# A nanobody interface on a MoaD/ThiS family protein

A tyrosine in a loop of the target, a MoaD/ThiS family protein from Cetobacterium, is ringed by side chains from two loops of the starting nanobody. A strand and a short helix lie close by, and an arginine-rich loop meets the nanobody's framework. All structures and outcomes here are a computer model's estimates, and none has been measured.

Target sequence: LQSSWMGKCLPYKRNSTKTRIRRFMLEIRFFATLRNNRGNIVKIPFYQDITGVQLLKIFNISQDQVSIFLVNGFHRSLDTKLCNDDVISIFPPVGGG

Starting nanobody: QVQLVESGGGLVQAGGSLRLSCAASGFTDRILFMHWYRQAPGKEREWVAAIIVVFDETHYADSVKGRFTISRDNAKNTVYLQMNSLKPEDTAVYYCNVYAQDSSGKLYEYWGQGTQVTVSS

The two are predicted to dock like this:
């Protein structure tokens, strides 16, 4: 079964620029009221096995404040393990406020 | 003014130990991540270890797992790297790195100037 292997992360292949810092990153985009006191877009380090649940705790967002969690434009569960260079979009419930 | 100042580097024989310190001052913002990086001559600066502050959770590069320990002292706002079983390939300038978030939610990255570690065979 295709889903049994360790996720589908592509390996990092950056080696064309001298003096570059070798590190793995995530981009997080906050929408609507989630932007308050967080900004619209942040980039943070990627850590092995990091999930959406952990990201929410890092940014002090409770799970009930999130209705849509996108990874690279696709809906994923908050328990999904993320990959290097993933772009995460987090949306709150509509009409909740 | 935000400053990160590393210390504790030096010359050590292979198999030895060193403890690096990073004194962080001037932070009024929420610190999210604390890191150590290193850079050997002619190589890219590479990540070594991290603390995710909200979880007090540590992460390590595979090359240092079991030999290095990152820790911090909140009272002194200081980050440490205990380096044991040192190898010549650990020779590098070691840098402290901090991500902090201000009251408007903007994220800032800060670097120290580095401390040299030299491991002789």
């Amino acid at each position: 079964l295709q889903s049994s292997w360790m996720g589908k992360c592509l390996p990092y292949k950056r080696n064309s620029t001298k003096t570059r810092i070798r590190r793995f990153m995530l981009e997080i985009r906050f929408f609507a009221t989630l932007r308050n006191n967080r900004g619209n877009i942040v980039k943070i380090p990627f850590y092995q096995d990091i999930t959406g649940v952990q990201l929410l705790k890092i940014f002090n967002i409770s799970q009930d404040q999130v209705s849509i969690f996108l990874v690279n434009g696709f809906h994923r569960s908050l328990d999904t393990k993320l990959c290097n260079d993933d772009v995460i979009s987090i949306f709150p419930p509509v009409g909740g406020g | 003014q935000v400053q990160l100042v590393e210390s504790g580097g030096g010359l050590v024989q292979a198999g030895g130990s060193l403890r690096l310190s990073c004194a962080a001052s001037g932070f009024t913002d929420r610190i999210l991540f604390m890191h150590w990086y290193r850079q050997a001559p002619g190589k890219e600066r590479e990540w070594v270890a991290a603390i995710i502050v909200v979880f007090d959770e540590t992460h390590y590069a595979d090359s240092v797992k079991g030999r290095f320990t990152i820790s911090r002292d909140n009272a002194k706002n200081t980050v440490y790297l205990q380096m044991n079983s040192l190898k010549p390939e650990d020779t590098a300038v070691y840098y402290c790195n901090v991500y902090a978030q201000d009251s408007s939610g903007k994220l800032y990255e800060y670097w120290g100037q580095g401390t040299q570690v030299t491991v002789s065979s």

Residues are numbered sequentially along each chain, without an antibody numbering scheme. The target's Tyr47 is surrounded by the binder's Phe33 and His35 from CDR1 and Ala50, Ile52 and His59 from CDR2. Both loops also reach the target's helix at Ile58. CDR3 meets the target's Val42, Pro45 and Arg23, while the framework lies along Ile21, Arg22 and Arg23. Each round edits the binder and is compared with the running best, initially the starting design.

## Around Tyr47, the helix and the strand

Round 1 combines L32Y and A50S. The binder's Leu32 grazes the target's Ile58 and Phe59, and Ala50 rests against Tyr47. The pair is predicted to destabilize the complex greatly. No reliable pose emerges, so the new contacts are unknown. Either a bulky ring near the helix or a hydroxyl beside Tyr47 could be responsible.

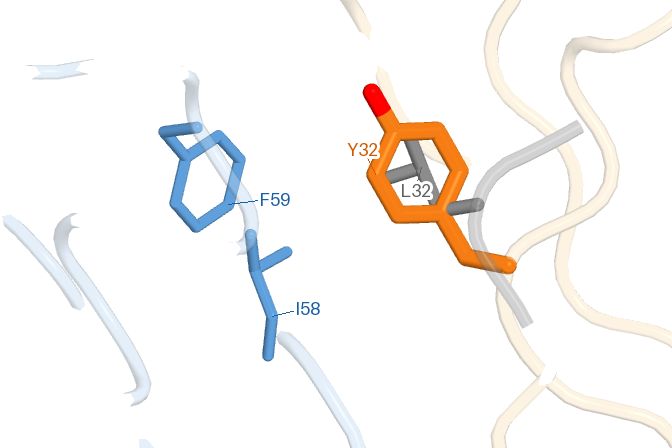
L32Y is shown near the target's Ile58 and Phe59, with the old side chain gray, the new one orange and target residues blue. Dashes in these pictures mark polar contacts in a single prediction; some don't hold up in repeat predictions, and the text doesn't count them.

Round 2 pairs L32V, at the same light contact with the helix, with L107E in CDR3, where leucine lies against the target's Val42. This variant is far inferior by the score, and the model cannot place it with confidence. A carboxylate would be a poor partner for valine, although the shorter side chain at 32 may also contribute.

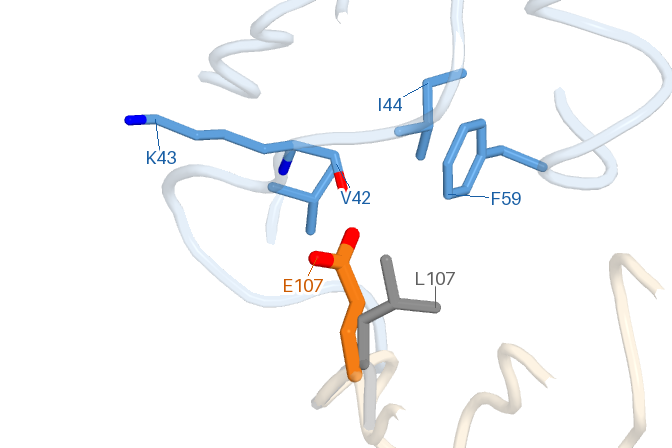
L107E, overlaid on the earlier design's pose, is shown with the target's Val42, Lys43, Ile44 and Phe59.

In round 3, A50W replaces the methyl group that meets the target's Tyr47 with an indole. The edit is predicted to weaken binding severely, and the pose is uncertain. With other binder side chains already gathered around the tyrosine, there is probably too little room for tryptophan.

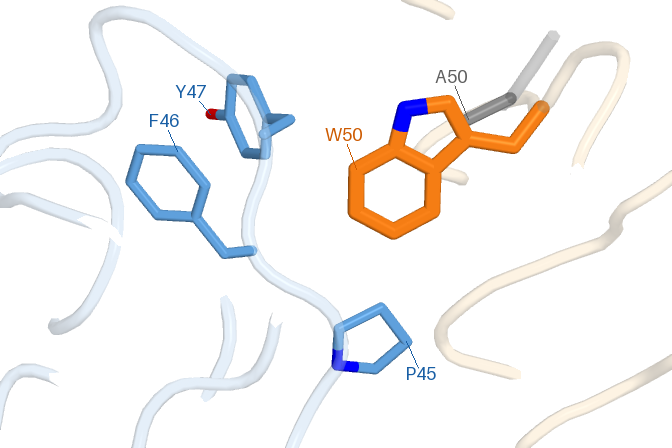
A50W is shown with the target's Pro45, Phe46 and Tyr47.

## CDR2 and CDR1 along the helix

Round 4 tests F55Q, at a CDR2 ring that covers Gln54, Lys57 and Ile58 of the target's helix. The score is essentially unchanged. Gln55 forms a hydrogen bond to the backbone of the target's Gln54, the binder's Glu57 also bonds to that residue, and the binder's Trp47 settles against Tyr47. These gains may offset the lost packing, but the starting design remains the running best.

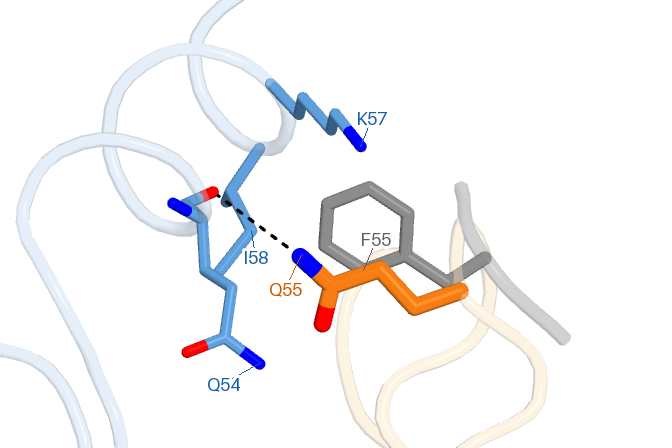
F55Q is shown with the target's Gln54, Lys57 and Ile58.

Round 5 makes E57Q, where the binder's glutamate only brushes the target's Gln54. The edit is predicted to stabilize the complex and joins the running best. The new glutamine makes a hydrogen bond to Gln54. An amide can both donate and accept hydrogen bonds and is easier to shield from water than a carboxylate, which may make it the better partner.

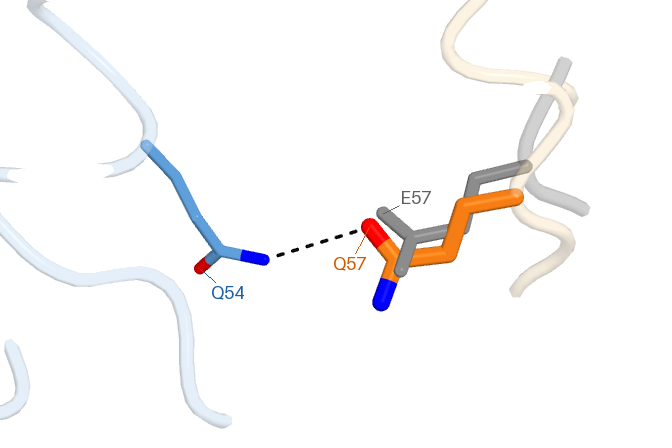
E57Q is shown with the target's Gln54.

In round 6, L32H changes the leucine that skims the target's Ile58 and Phe59. The result is inferior by the score, and the edit is dropped. His32 keeps only a faint contact with Ile58. Hydrogen bonds disappear between the binder's Arg30 and the Ile58 backbone, its Gln57 and Gln54, and its Tyr99 and Arg23. Leucine may therefore help to position CDR1 despite its slight direct contact.

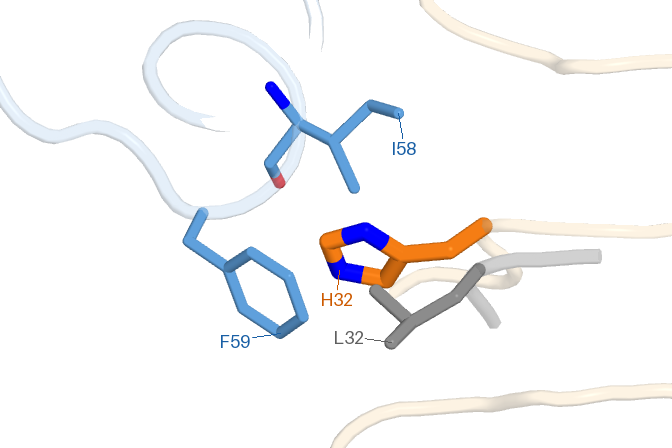
L32H is shown with the target's Ile58 and Phe59.

Round 7 combines F55Y, at the ring covering the helix, with S103N, at a CDR3 serine just within reach of the target's Asn37. Predicted binding stays about the same, and neither edit is kept. Tyr55 still lies against Gln54 and Lys57 but no longer against Ile58, while Asn103 remains peripheral. Neither added polar group finds a hydrogen-bond partner on the target.

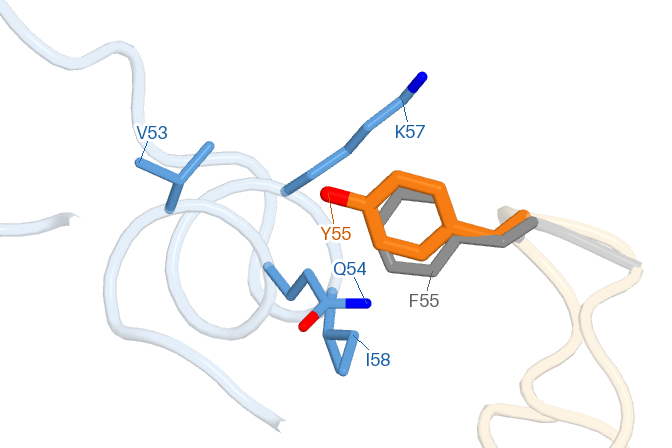
F55Y is shown with the target's Val53, Gln54, Lys57 and Ile58.

Round 8 introduces F33I at a ring that spans the target's Ile44, Pro45, Tyr47 and Ile58. The variant scores about level with the running best and is not adopted. Ile33 retains only Ile58, and the pose shifts. The binder's Trp47 now meets Pro45 and Tyr47, and its Tyr99 meets Val42. In exchange, Arg30 loses its hydrogen bond, and the framework's Tyr37 and Glu44 leave the target's Ile21 and Arg22. The rearrangement appears to compensate for the missing ring.

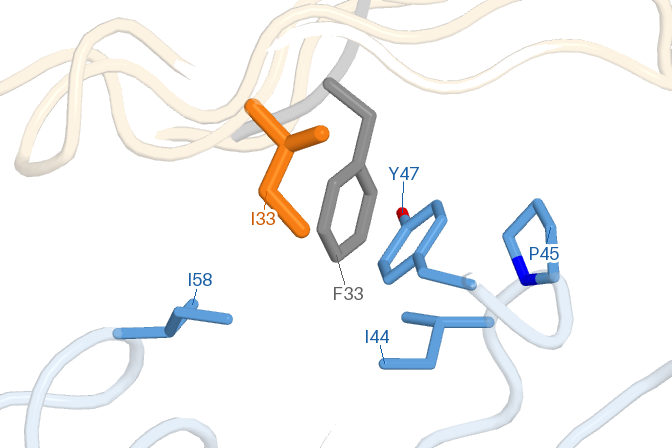
F33I is shown with the target's Ile44, Pro45, Tyr47 and Ile58.

## The strand and the neighboring helix

Round 9 makes L107D alone, changing the leucine that rests on the target's Val42. It is predicted to destabilize the complex sharply. Asp107 scarcely reaches Val42 and Lys43, and it forms no salt bridge with the lysine. The binder's His35, Tyr37 and Glu44 also lose their packing on Tyr47, Ile21 and Arg22, respectively. Together with round 2, this suggests that negative charge suits this nonpolar spot poorly.

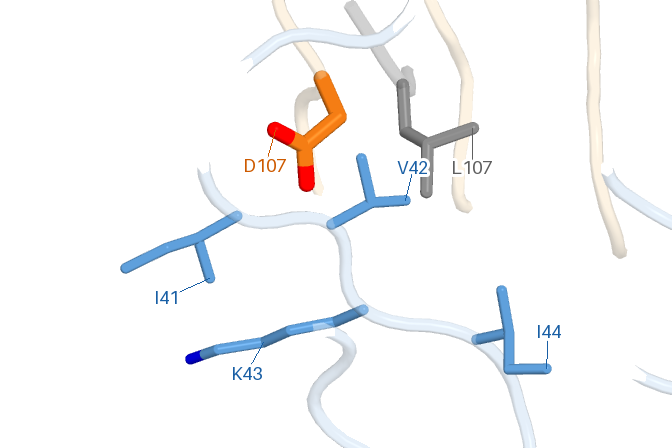
L107D is shown with the target's Ile41, Val42, Lys43 and Ile44.

In round 10, V54A trims a CDR2 valine that sits against the target's Ile58. The score hardly moves, and valine is retained. Ala54 makes only glancing contact with Lys57 and Ile58. The valine's contact seems dispensable, perhaps because the binder's Phe33, Ile52 and Phe55 also cover Ile58.

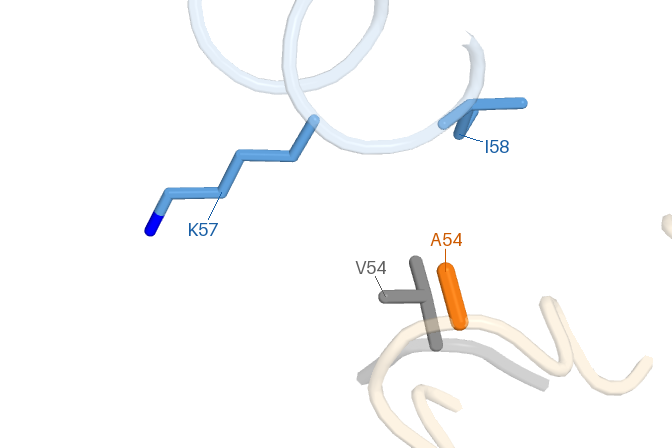
V54A is shown with the target's Lys57 and Ile58.

Round 11 combines Y99D and E109D in CDR3. Tyr99 lies on the target's Pro45 and hydrogen-bonds to Arg23, with which Glu109 forms a salt bridge. The pair is predicted to weaken binding drastically, and no dependable pose is found. One edit puts a charge beside proline and the other shortens the reach to arginine, but this round cannot separate their effects.

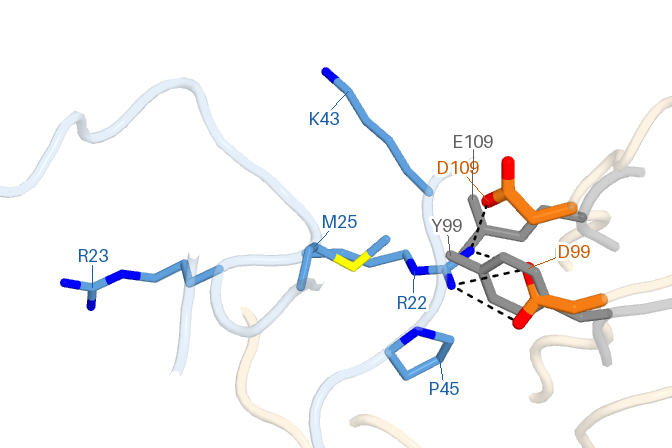
Y99D and E109D are shown with the target's Arg22, Arg23, Met25, Lys43 and Pro45.

Round 12 pairs Y99M, at the same contact with Pro45 and Arg23, with L107I, at the contact with Val42. The variant is superior by the score, and both edits are carried forward. Met99 keeps the packing on Pro45, while Ile107 reaches the target's Phe59 as well as Val42. The binder's Tyr37 now supplies a hydrogen bond to Arg23, and its Trp47 meets Tyr47. A closer nonpolar fit is a plausible cause, though neither edit can be credited alone.

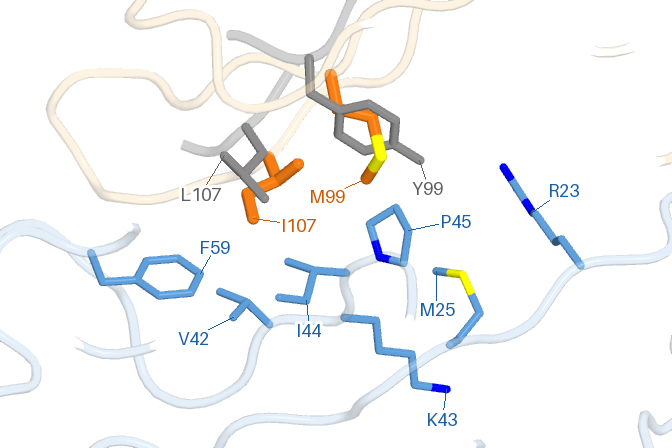
Y99M and L107I are shown with the target's Arg23, Val42, Pro45 and Phe59, among others.

In round 13, M99E replaces the methionine lying on the target's Pro45. The edit is predicted to destabilize the complex greatly, leaving no trustworthy pose, and methionine stays. Glutamate is of similar length, so charge is the likelier problem. As with aspartate in round 11, the nearby Arg23 apparently cannot repay the cost of a carboxylate against proline.

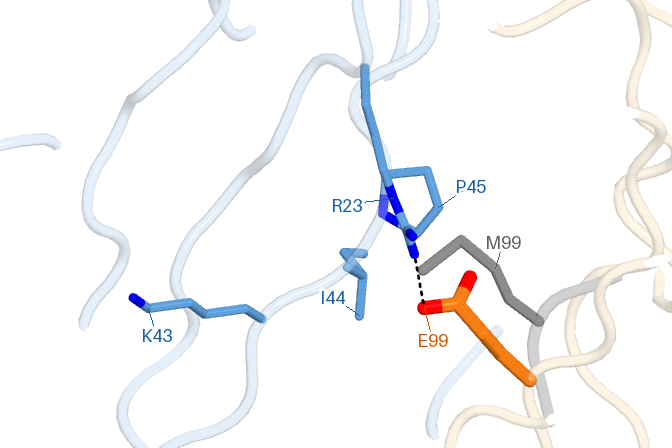
M99E is shown with the target's Arg23, Lys43, Ile44 and Pro45.

## CDR3 and CDR2 across the site

Round 14 tests E109D alone, shortening the side chain that forms a salt bridge with the target's Arg23. Predicted stability is much the same, and the edit is not kept. Asp109 has no persistent target contact, and the pose moves. The binder's Leu32 and Phe33 gain Phe59, and Arg30 bonds to the Lys57 backbone. Meanwhile, Phe33 leaves Pro45, His35 stops packing on Tyr47, and Tyr37 loses its bond to Arg23. This tolerance points to Y99D as the main problem in round 11, although the background differs.

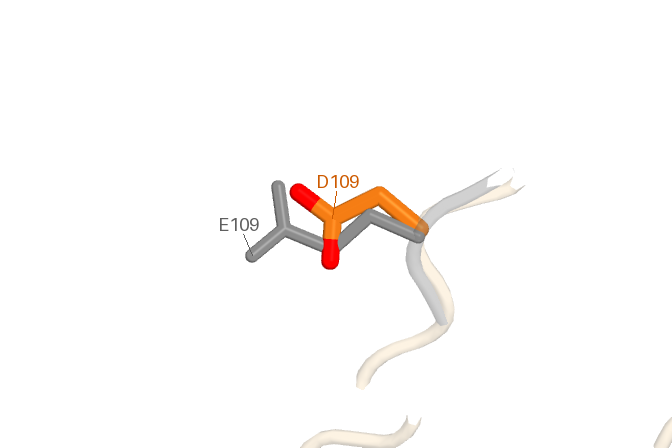
E109D is shown with the old binder overlaid on the new pose and no target residue near enough to draw.

Round 15 makes I107Y, enlarging the side chain that meets the target's Val42 and Phe59. The variant is comparable by the score, so isoleucine remains. Tyr107 keeps those partners, adds the target's Phe30 and Arg38, and hydrogen-bonds to the arginine. The pose shifts, bringing the binder's Leu32 and Phe33 onto Phe59 and His35 onto Pro45. The contacts of Phe33 with Pro45 and His35 with Tyr47 loosen, and Tyr37's bond to Arg23 breaks, which may cancel the gains.

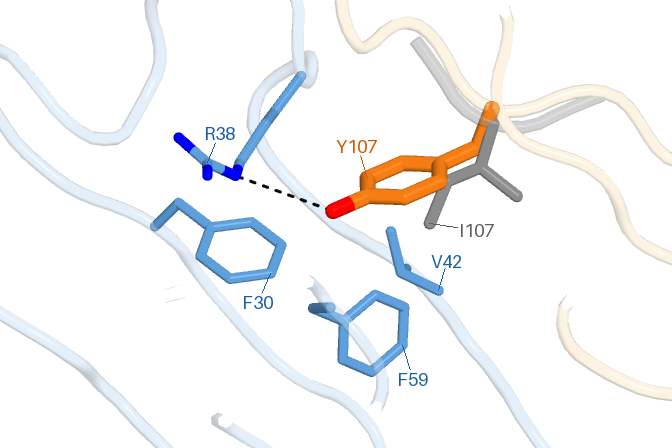
I107Y is shown with the target's Phe30, Arg38, Val42 and Phe59, with the old binder overlaid on the new pose.

In round 16, S103A removes the hydroxyl from the serine that grazes the target's Asn37. Predicted binding is effectively unaltered, and the running best stands. Ala103 is just as marginal a contact. Like round 7, this suggests that the position contributes little.

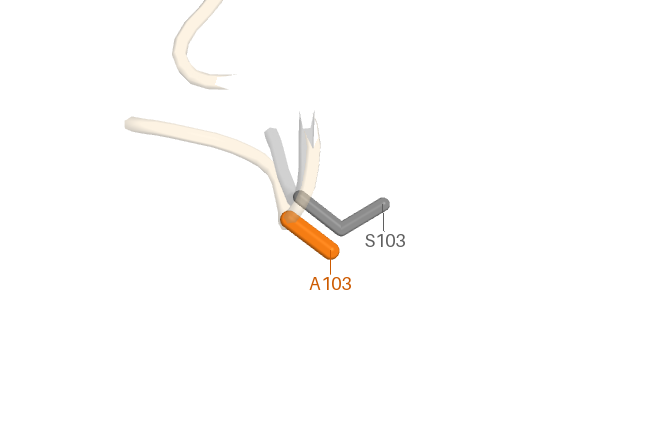
S103A is shown with no target residue near enough to draw.

Round 17 introduces H59N at a CDR2 histidine that flanks the target's Tyr47. It makes no real difference to the score and is set aside. Asn59 stays against Tyr47 and adds a hydrogen bond to the backbone of the target's Gln48. The pose shifts much as in round 14, with the binder's Leu32 and Phe33 meeting Phe59 and Arg30 bonding to the Lys57 backbone. Phe33 leaves Pro45 and Tyr37 leaves Arg23, so gains and losses appear to balance.

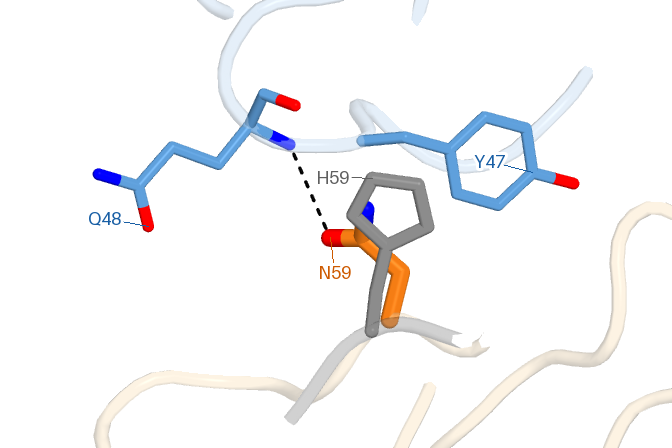
H59N is shown with the target's Tyr47 and Gln48.

Round 18 tests F55L at the ring covering the target's Gln54, Lys57 and Ile58. The edit is predicted to strengthen binding and enters the running best. Leu55 meets the same residues, while the binder's Val54 comes off Ile58, so the contacts alone do not explain the gain. Since glutamine and tyrosine brought no advantage, a compact nonpolar side chain may simply fit this helix surface better.

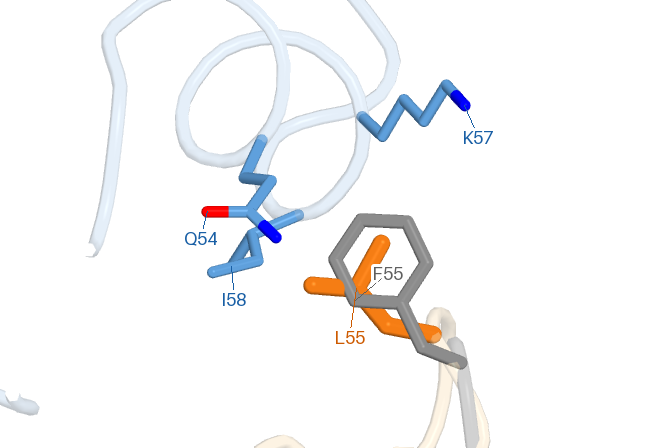
F55L is shown with the target's Gln54, Lys57 and Ile58.

In round 19, G105V adds a side chain to a CDR3 glycine that lightly contacts the target's Asn37, Arg38, Gly39 and Val42. The variant is inferior by the score, and glycine is kept. Val105 presses against Asn37 and Arg38, but the binder's Gln101 loses its contact with Phe59. A branched residue may restrict a loop conformation that glycine permits.

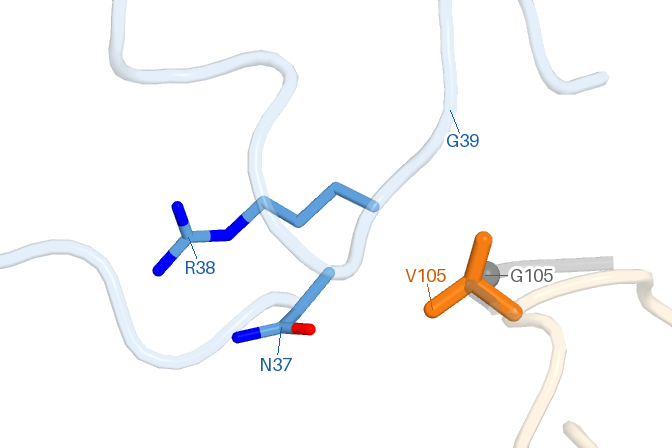
G105V is shown with the target's Asn37, Arg38 and Gly39.

## The whole interface

The best design overall comes from round 18 and carries F55L, E57Q, Y99M and L107I. It is far superior to the starting design by the score, and its interface is predicted with confidence.

Final nanobody: QVQLVESGGGLVQAGGSLRLSCAASGFTDRILFMHWYRQAPGKEREWVAAIIVVLDQTHYADSVKGRFTISRDNAKNTVYLQMNSLKPEDTAVYYCNVMAQDSSGKIYEYWGQGTQVTVSS

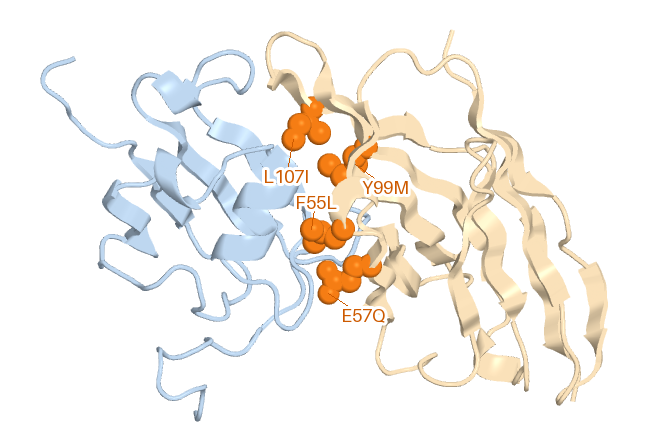
The whole final complex is shown with the target pale blue, the binder pale orange and the side chains that differ from the start as orange spheres.

## What this target asks of a binder

The predictions favor nonpolar CDR3 side chains over the target's strand, with methionine at 99 against Pro45 and isoleucine at 107 against Val42 and Phe59. Tyrosine at 107 is tolerated. Along the helix, they favor leucine at 55 and glutamine at 57, the latter bonding to the target's Gln54.

The target's Tyr47 is enclosed by the binder's Phe33, His35, Ile52 and His59, with a small alanine at 50. The framework's Tyr37, Glu44, Arg45 and Trp111 hold the target's loop from Arg20 to Arg23, although these positions were never edited. Binder positions 33, 54, 59, 103 and 109 accept the substitutions tried without predicted benefit, sometimes through a shift in pose.

The predictions argue most strongly against acidic residues at 99 or 107, even with basic target residues nearby, and against a bulky side chain at 50. They also favor keeping the binder's Leu32 and Gly105, which touch the target only lightly but may help to shape their loops.